# A nanobody against the helical face of a plasmid stabilization protein

The surface this nanobody covers is mostly helical, with a short stretch of strand alongside, and it mixes hydrophobic side chains with acidic ones. It belongs to a plasmid stabilization protein from Pseudomonadota, and the sequence may be just one domain of that protein.

Target: MTRIELAPAFVEDFDRILDHLARHEVENPGQRLGEIIAAVEILEQNPLIGRPVANSKRELVIGRRSHGYVALYRYVHEIDTVFVLAIRSRREAGYSERDSAG

Starting nanobody: EVQLVESGGGLVQPGGSLRLSCAASGSLSGVLLEAWYRQAPGKGRELVAGILNGRIQLYADSVKGRFTISRDNAKNTLYLQMNSLRPEDTAVYYCAFVFEYNADNDHSLYWGQGTLVTVSS

Here is the predicted structure of the unmutated complex.
Amino acid sequence: MTRIELAPAFVEDFDRILDHLARHEVENPGQRLGEIIAAVEILEQNPLIGRPVANSKRELVIGRRSHGYVALYRYVHEIDTVFVLAIRSRREAGYSERDSAG
Amino acid sequence: EVQLVESGGGLVQPGGSLRLSCAASGSLSGVLLEAWYRQAPGKGRELVAGILNGRIQLYADSVKGRFTISRDNAKNTLYLQMNSLRPEDTAVYYCAFVFEYNADNDHSLYWGQGTLVTVSS
């Protein structure tokens, strides 16, 4: 099974997303967290599933448009490892300098 | 339904080590995240380390290589081994568990009461 490594920038993004979800009592953070975890696990099974983008990176869209996320990752075939570099809400899924520096 | 109790905090010199424990009572069925957070005075809480779905570890950049998260399934206890401690690690440390959504459950996020870590000469 392919290894998953979560980069520090992803951890910062994940923390921000979870903090936001926890503040909105109407949406249970477990539901959204479950979607994010399922997407990370899809990468274990299908590391090439995401859309290729610049600098040997890939994007995976998670969930539906209105409340989905986009994960930025890189697959390194030689060590069979996915490096998850960033994650953003769909509304934030625009250009980001941090993802490029990855 | 789940209760989390942290222990292991204290006063330690820079460069020292501590091991924090988070004992969980109740069922961990459906747990998605087991994590350590910390909150320094006057600051918001920040994620320090976590285990996603019991398998995938994550660490804040500030602690990677110095802290290790682990779980003892037999004791139902989450640990944070903190090595090479620095004054900026001074904070109240909390464990947090997030469970998958369940219609019988009023909320999915549980916090412990916190344990103080002070790193000072």

Residues are numbered sequentially along each chain, not by an antibody scheme. Every structure and every change in binding described here comes from computation, not measurement. Each mutant is compared with the reference, the best design up to that point.

## 1. What does L32->I do in CDR1?

This mutant is predicted to bind worse. The binder's L32 rests against target G30, L33 and I37, and with isoleucine the model finds no reliable placement for the nanobody. The two side chains are the same size, but isoleucine branches closer to the backbone, so shape probably matters on this stretch of helix.

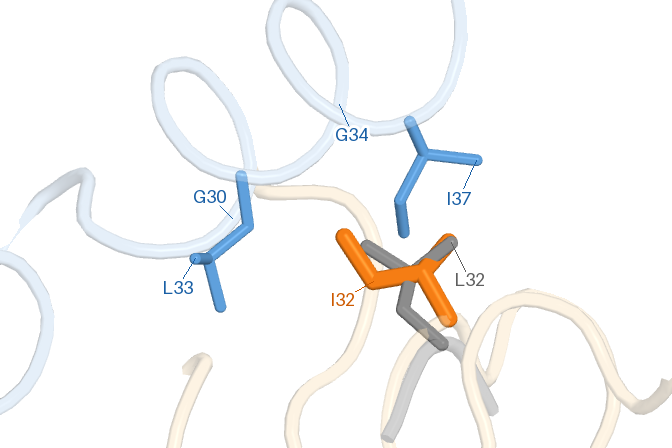
L32->I beside target G30, L33, G34 and I37, with the old side chain gray, the new one orange and target residues blue. In every panel, a dashed line is a polar contact in that particular model; some don't hold up in repeat predictions, and the text doesn't count them.

## 2. How does Q57->T + V98->I fare?

The pair makes a better predicted binder and becomes the reference. Binder position 57, in CDR2, only grazes target L6 before and after, while position 98, in CDR3, stays against target L33. Isoleucine's extra carbon may fill that hydrophobic contact more fully, but this mutant cannot separate the two mutations.

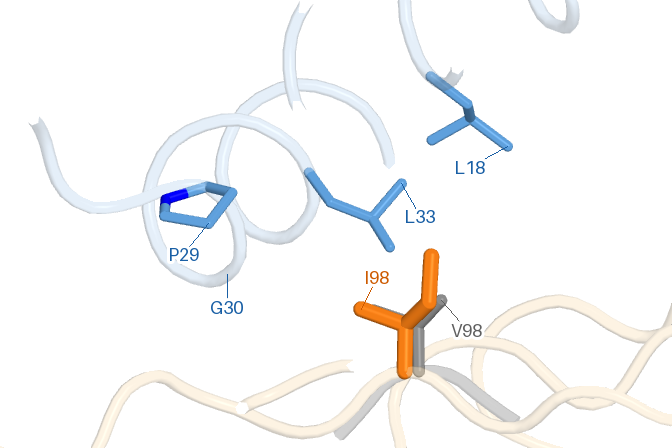
V98->I with target L18, P29, G30 and L33.

## 3. What comes of G54->S + L58->S?

Predicted binding is far worse, and the model no longer settles on a pose. The binder's G54 has no lasting contact with the target, whereas its L58 lies against target L6, V11 and F14. A small, polar serine would leave that hydrophobic cluster poorly covered. This is the likelier cause, though losing a flexible glycine could also strain CDR2.

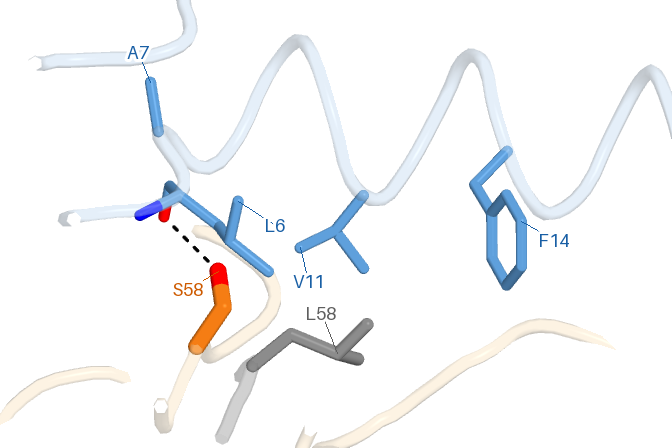
L58->S with target L6, A7, V11 and F14.

## 4. What happens with S108->Y in CDR3?

By the model, this mutant is much less likely to bind. The reference's S108 just brushes target P29 and G30. Tyrosine leans on P29 and forms a hydrogen bond to the backbone of target A22. These contacts look useful and do not explain the loss, a reminder that added contacts need not improve a design.

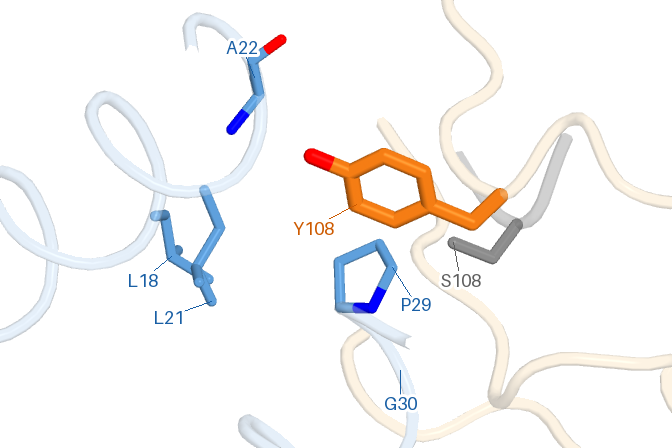
S108->Y with target L18, L21, A22, P29 and G30.

## 5. Does D106->L make a difference?

It does: the mutant is a much poorer predicted binder. Neither aspartate nor leucine at this CDR3 position keeps in touch with the target, so the contacts offer no explanation. Aspartate often stabilizes turns, and it may help hold the loop in shape.

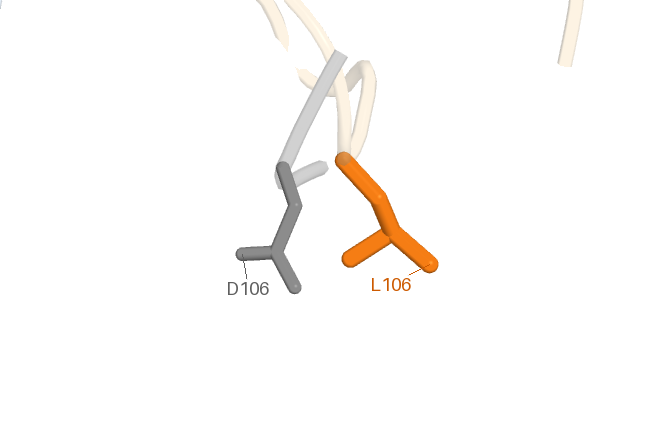
D106->L, with no target residue close enough to draw.

## 6. What about L32->F + Y59->F?

Together they are predicted to bind far worse, and the nanobody's placement becomes uncertain. The binder's L32 fits against target G30, L33, G34 and I37, while its Y59 only skims target V11. Glycines let a side chain come close to the helix backbone, where a rigid ring may fit badly. The lost hydroxyl at binder position 59 could also contribute.

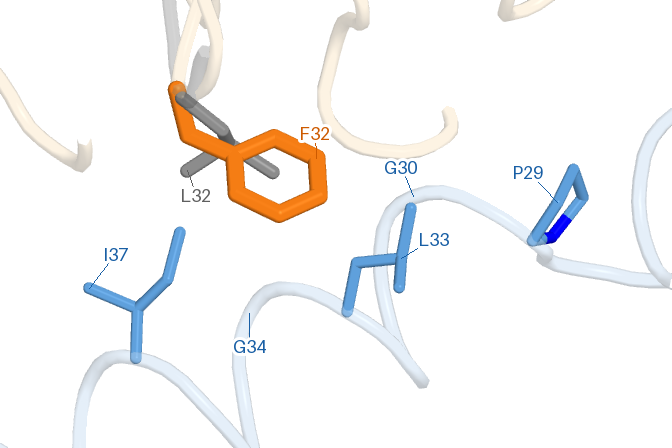
L32->F with target P29, G30, L33, G34 and I37.

## 7. How does the model respond to L32->Y + S108->E?

It finds the mutant far less likely to bind and gives it no dependable pose. Tyrosine replaces the leucine that covers target G30, L33, G34 and I37, and glutamate adds a charge where serine lightly touches target P29 and G30. Either could be responsible, but all three mutants that replace the binder's L32 lose their pose, which suggests leucine suits this site.

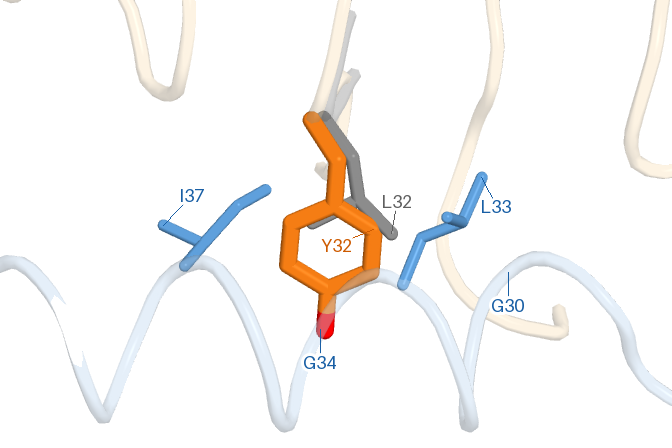
L32->Y with target G30, L33, G34 and I37.

## 8. What does L109->Q change?

The mutant is predicted to bind better, so Q109 joins the reference. The binder's L109 makes only glancing contact with target A22, and glutamine makes no consistent contact at all. No new interaction accounts for the gain. A polar side chain may simply be more comfortable at a position that buries so little against the target.

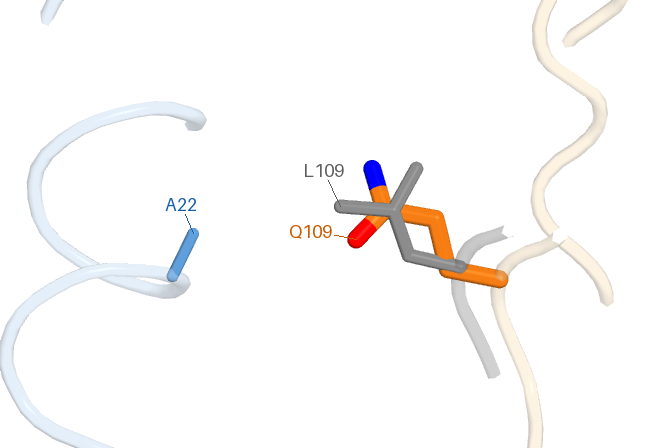
L109->Q with target A22.

## 9. What follows from I98->V?

Restoring the starting valine gives a far poorer predicted binder. Both side chains touch target L33, but contacts shift elsewhere. The binder's L33 picks up target F14, its L47 loses F14, and its Y101 loses target Q31. With position 98 changed alone, the larger side chain is clearly favored, perhaps because it sets how the nanobody sits on the helix.

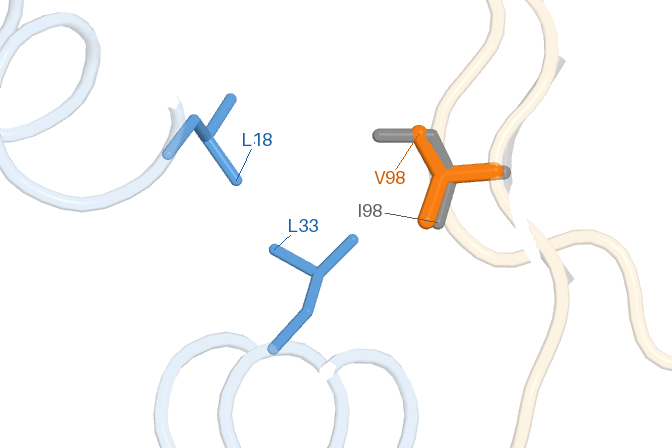
I98->V with target L18 and L33.

## 10. What is the effect of N53->G + R55->D in CDR2?

The mutant is predicted to bind much worse, and its pose cannot be trusted. In the reference, N53 touches target I37 and hydrogen bonds to target E41, while R55 forms salt bridges with target E41 and E44. Glycine removes the hydrogen-bonding side chain, and aspartate faces the glutamates with a like charge. Lost pairing and repulsion plausibly both contribute.

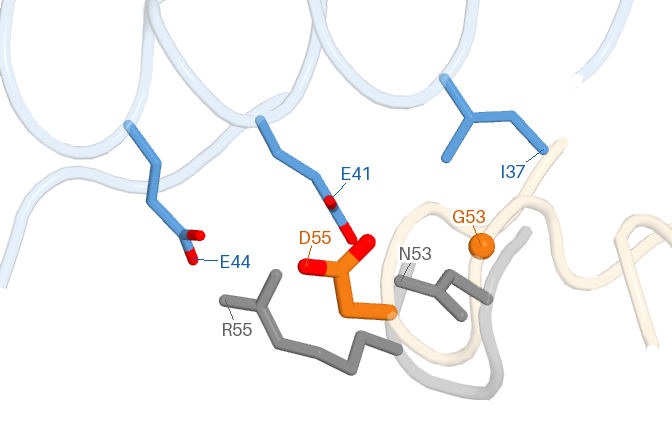
N53->G + R55->D laid onto the reference's pose, with target I37, E41 and E44.

## 11. Where does L28->I + S108->Y lead?

This combination is more likely to bind, by the model, and both mutations enter the reference. Binder position 28 has no stable target contact with either side chain. Y108 rests on target P29, which serine only brushes. Meanwhile the binder's L32, L47 and Y101 lose their contacts with target G30, F14 and N28, respectively.

S108->Y alone fares badly in mutant 4, but here it has both I28 and Q109 for company. Either might help seat the ring, and the contacts do not say which. The value of a mutation can depend on the sequence around it.

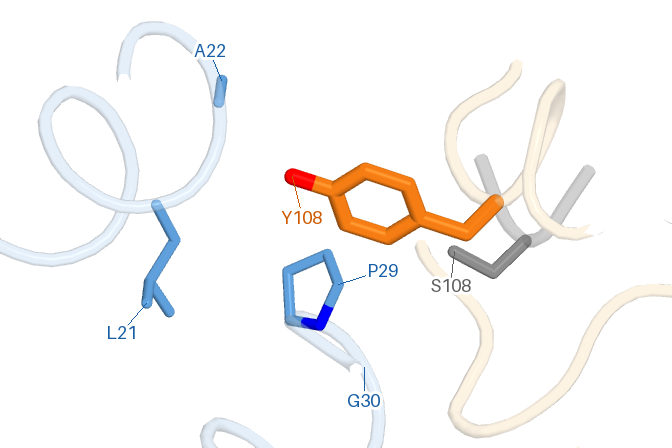
S108->Y with target L21, A22, P29 and G30.

## 12. How does I98->L compare?

Leucine makes a better predicted binder and is carried forward. Like isoleucine, it lies against target L33, so the partner is unchanged. Leucine branches farther from the backbone and may reach that side chain more snugly. This would fit the trend at binder position 98, from valine to isoleucine to leucine.

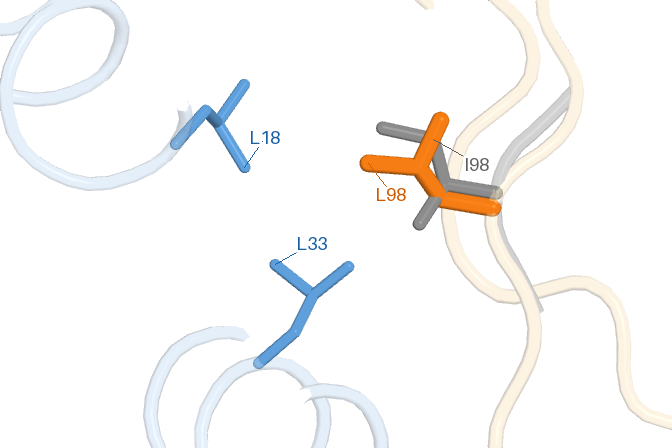
I98->L with target L18 and L33.

## 13. What happens with L52->V?

Binding is predicted to be far worse. The binder's L52 spans target F14 and I37, whereas the shorter valine reaches only I37. The binder's L32 also loses its contact with target G34. Being hydrophobic is apparently not enough here, since the side chain must also be long enough to bridge both target residues.

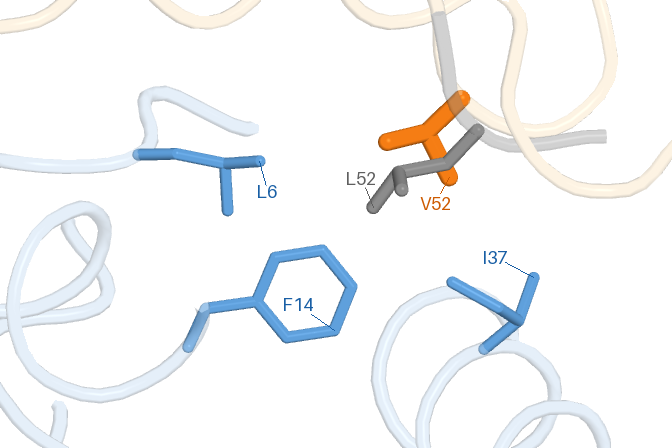
L52->V with target L6, F14 and I37.

## 14. What does N53->G do on its own?

It yields a poorer predicted binder. Asparagine sits against target E41 and hydrogen bonds to it, while glycine scarcely meets E41 or I37. The binder's L33 gains a contact with target F14, which evidently does not compensate. The loss is milder than in mutant 10, suggesting that R55->D adds a cost of its own there, although the references differ.

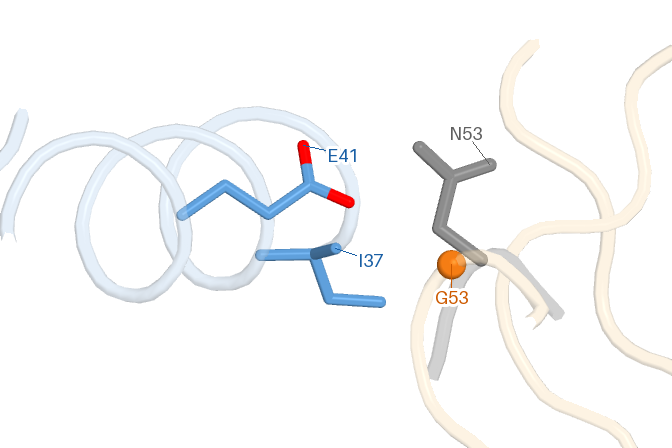
N53->G with target I37 and E41.

## 15. What is the result of F99->L?

By the model, this mutant is less likely to bind. Phenylalanine and leucine both make only faint contact with target G30, so the interface does not explain the difference. The ring may support CDR3 from within the nanobody.

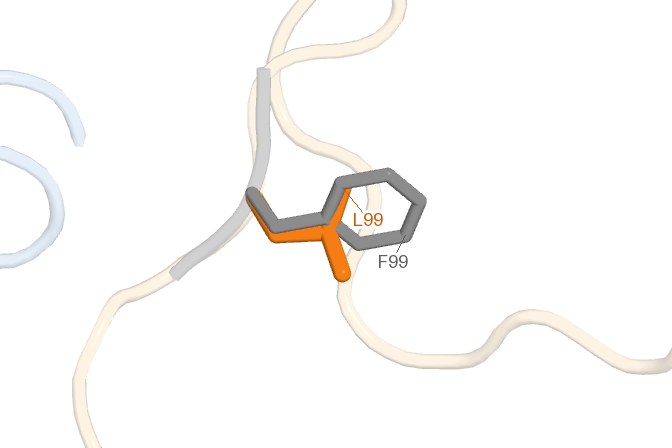
F99->L, with no target residue near enough to show.

## 16. How does T57->L + Y108->K turn out?

The pair is predicted to bind far worse, with no convincing placement on the target. The binder's T57 hardly touches target L6, but its Y108 now covers target P29, G30 and L33. A flexible, charged lysine is probably a poor substitute for a ring on that nonpolar surface, though leucine at binder position 57 may share the blame.

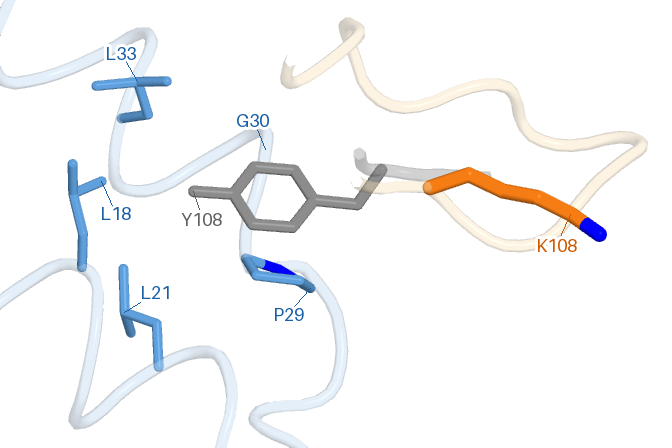
Y108->K with target L18, L21, P29, G30 and L33.

## The best design

The best design is mutant 12, which carries L28->I + Q57->T + V98->L + S108->Y + L109->Q relative to the start. It is a far better predicted binder than the starting nanobody, and the model is confident of its interface.

Final nanobody: EVQLVESGGGLVQPGGSLRLSCAASGSISGVLLEAWYRQAPGKGRELVAGILNGRITLYADSVKGRFTISRDNAKNTLYLQMNSLRPEDTAVYYCAFLFEYNADNDHYQYWGQGTLVTVSS

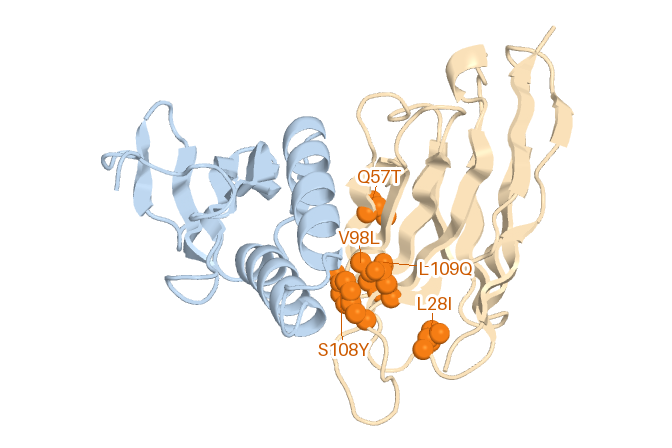
The whole final complex, with the target pale blue, the binder pale orange and the side chains that differ from the start as orange spheres.

## What this target wants from a binder

The predictions favor well-fitted leucines over the target's hydrophobic surface. Binder L32 covers target L33 and G34, binder L98 also meets target L33, binder L52 bridges target F14 and I37, and binder L58 covers target L6, V11 and F14. At the acidic edge, they favor a hydrogen-bond donor and a positive charge, with binder N53 on target E41 and binder R55 on E41 and E44. Binder Y108 lies across target P29, G30 and L33, but is favored only in designs that also carry I28 and the polar Q109.

Several binder residues complete the modelled interface without being tested: L33 on target L18, L47 on target D15, I56 on target I4 and L6, D61 on target P8, and K64 in a salt bridge with target E5.

The predictions argue against valine at binder positions 52 and 98, isoleucine at 32 and glycine at 53. With less certainty, because these mutations come in pairs, they disfavor rings at 32, serine at 58, a negative charge at 55 and either charge at 108. They also favor keeping the binder's F99 and D106, which matter to the model despite having little or no contact with the target.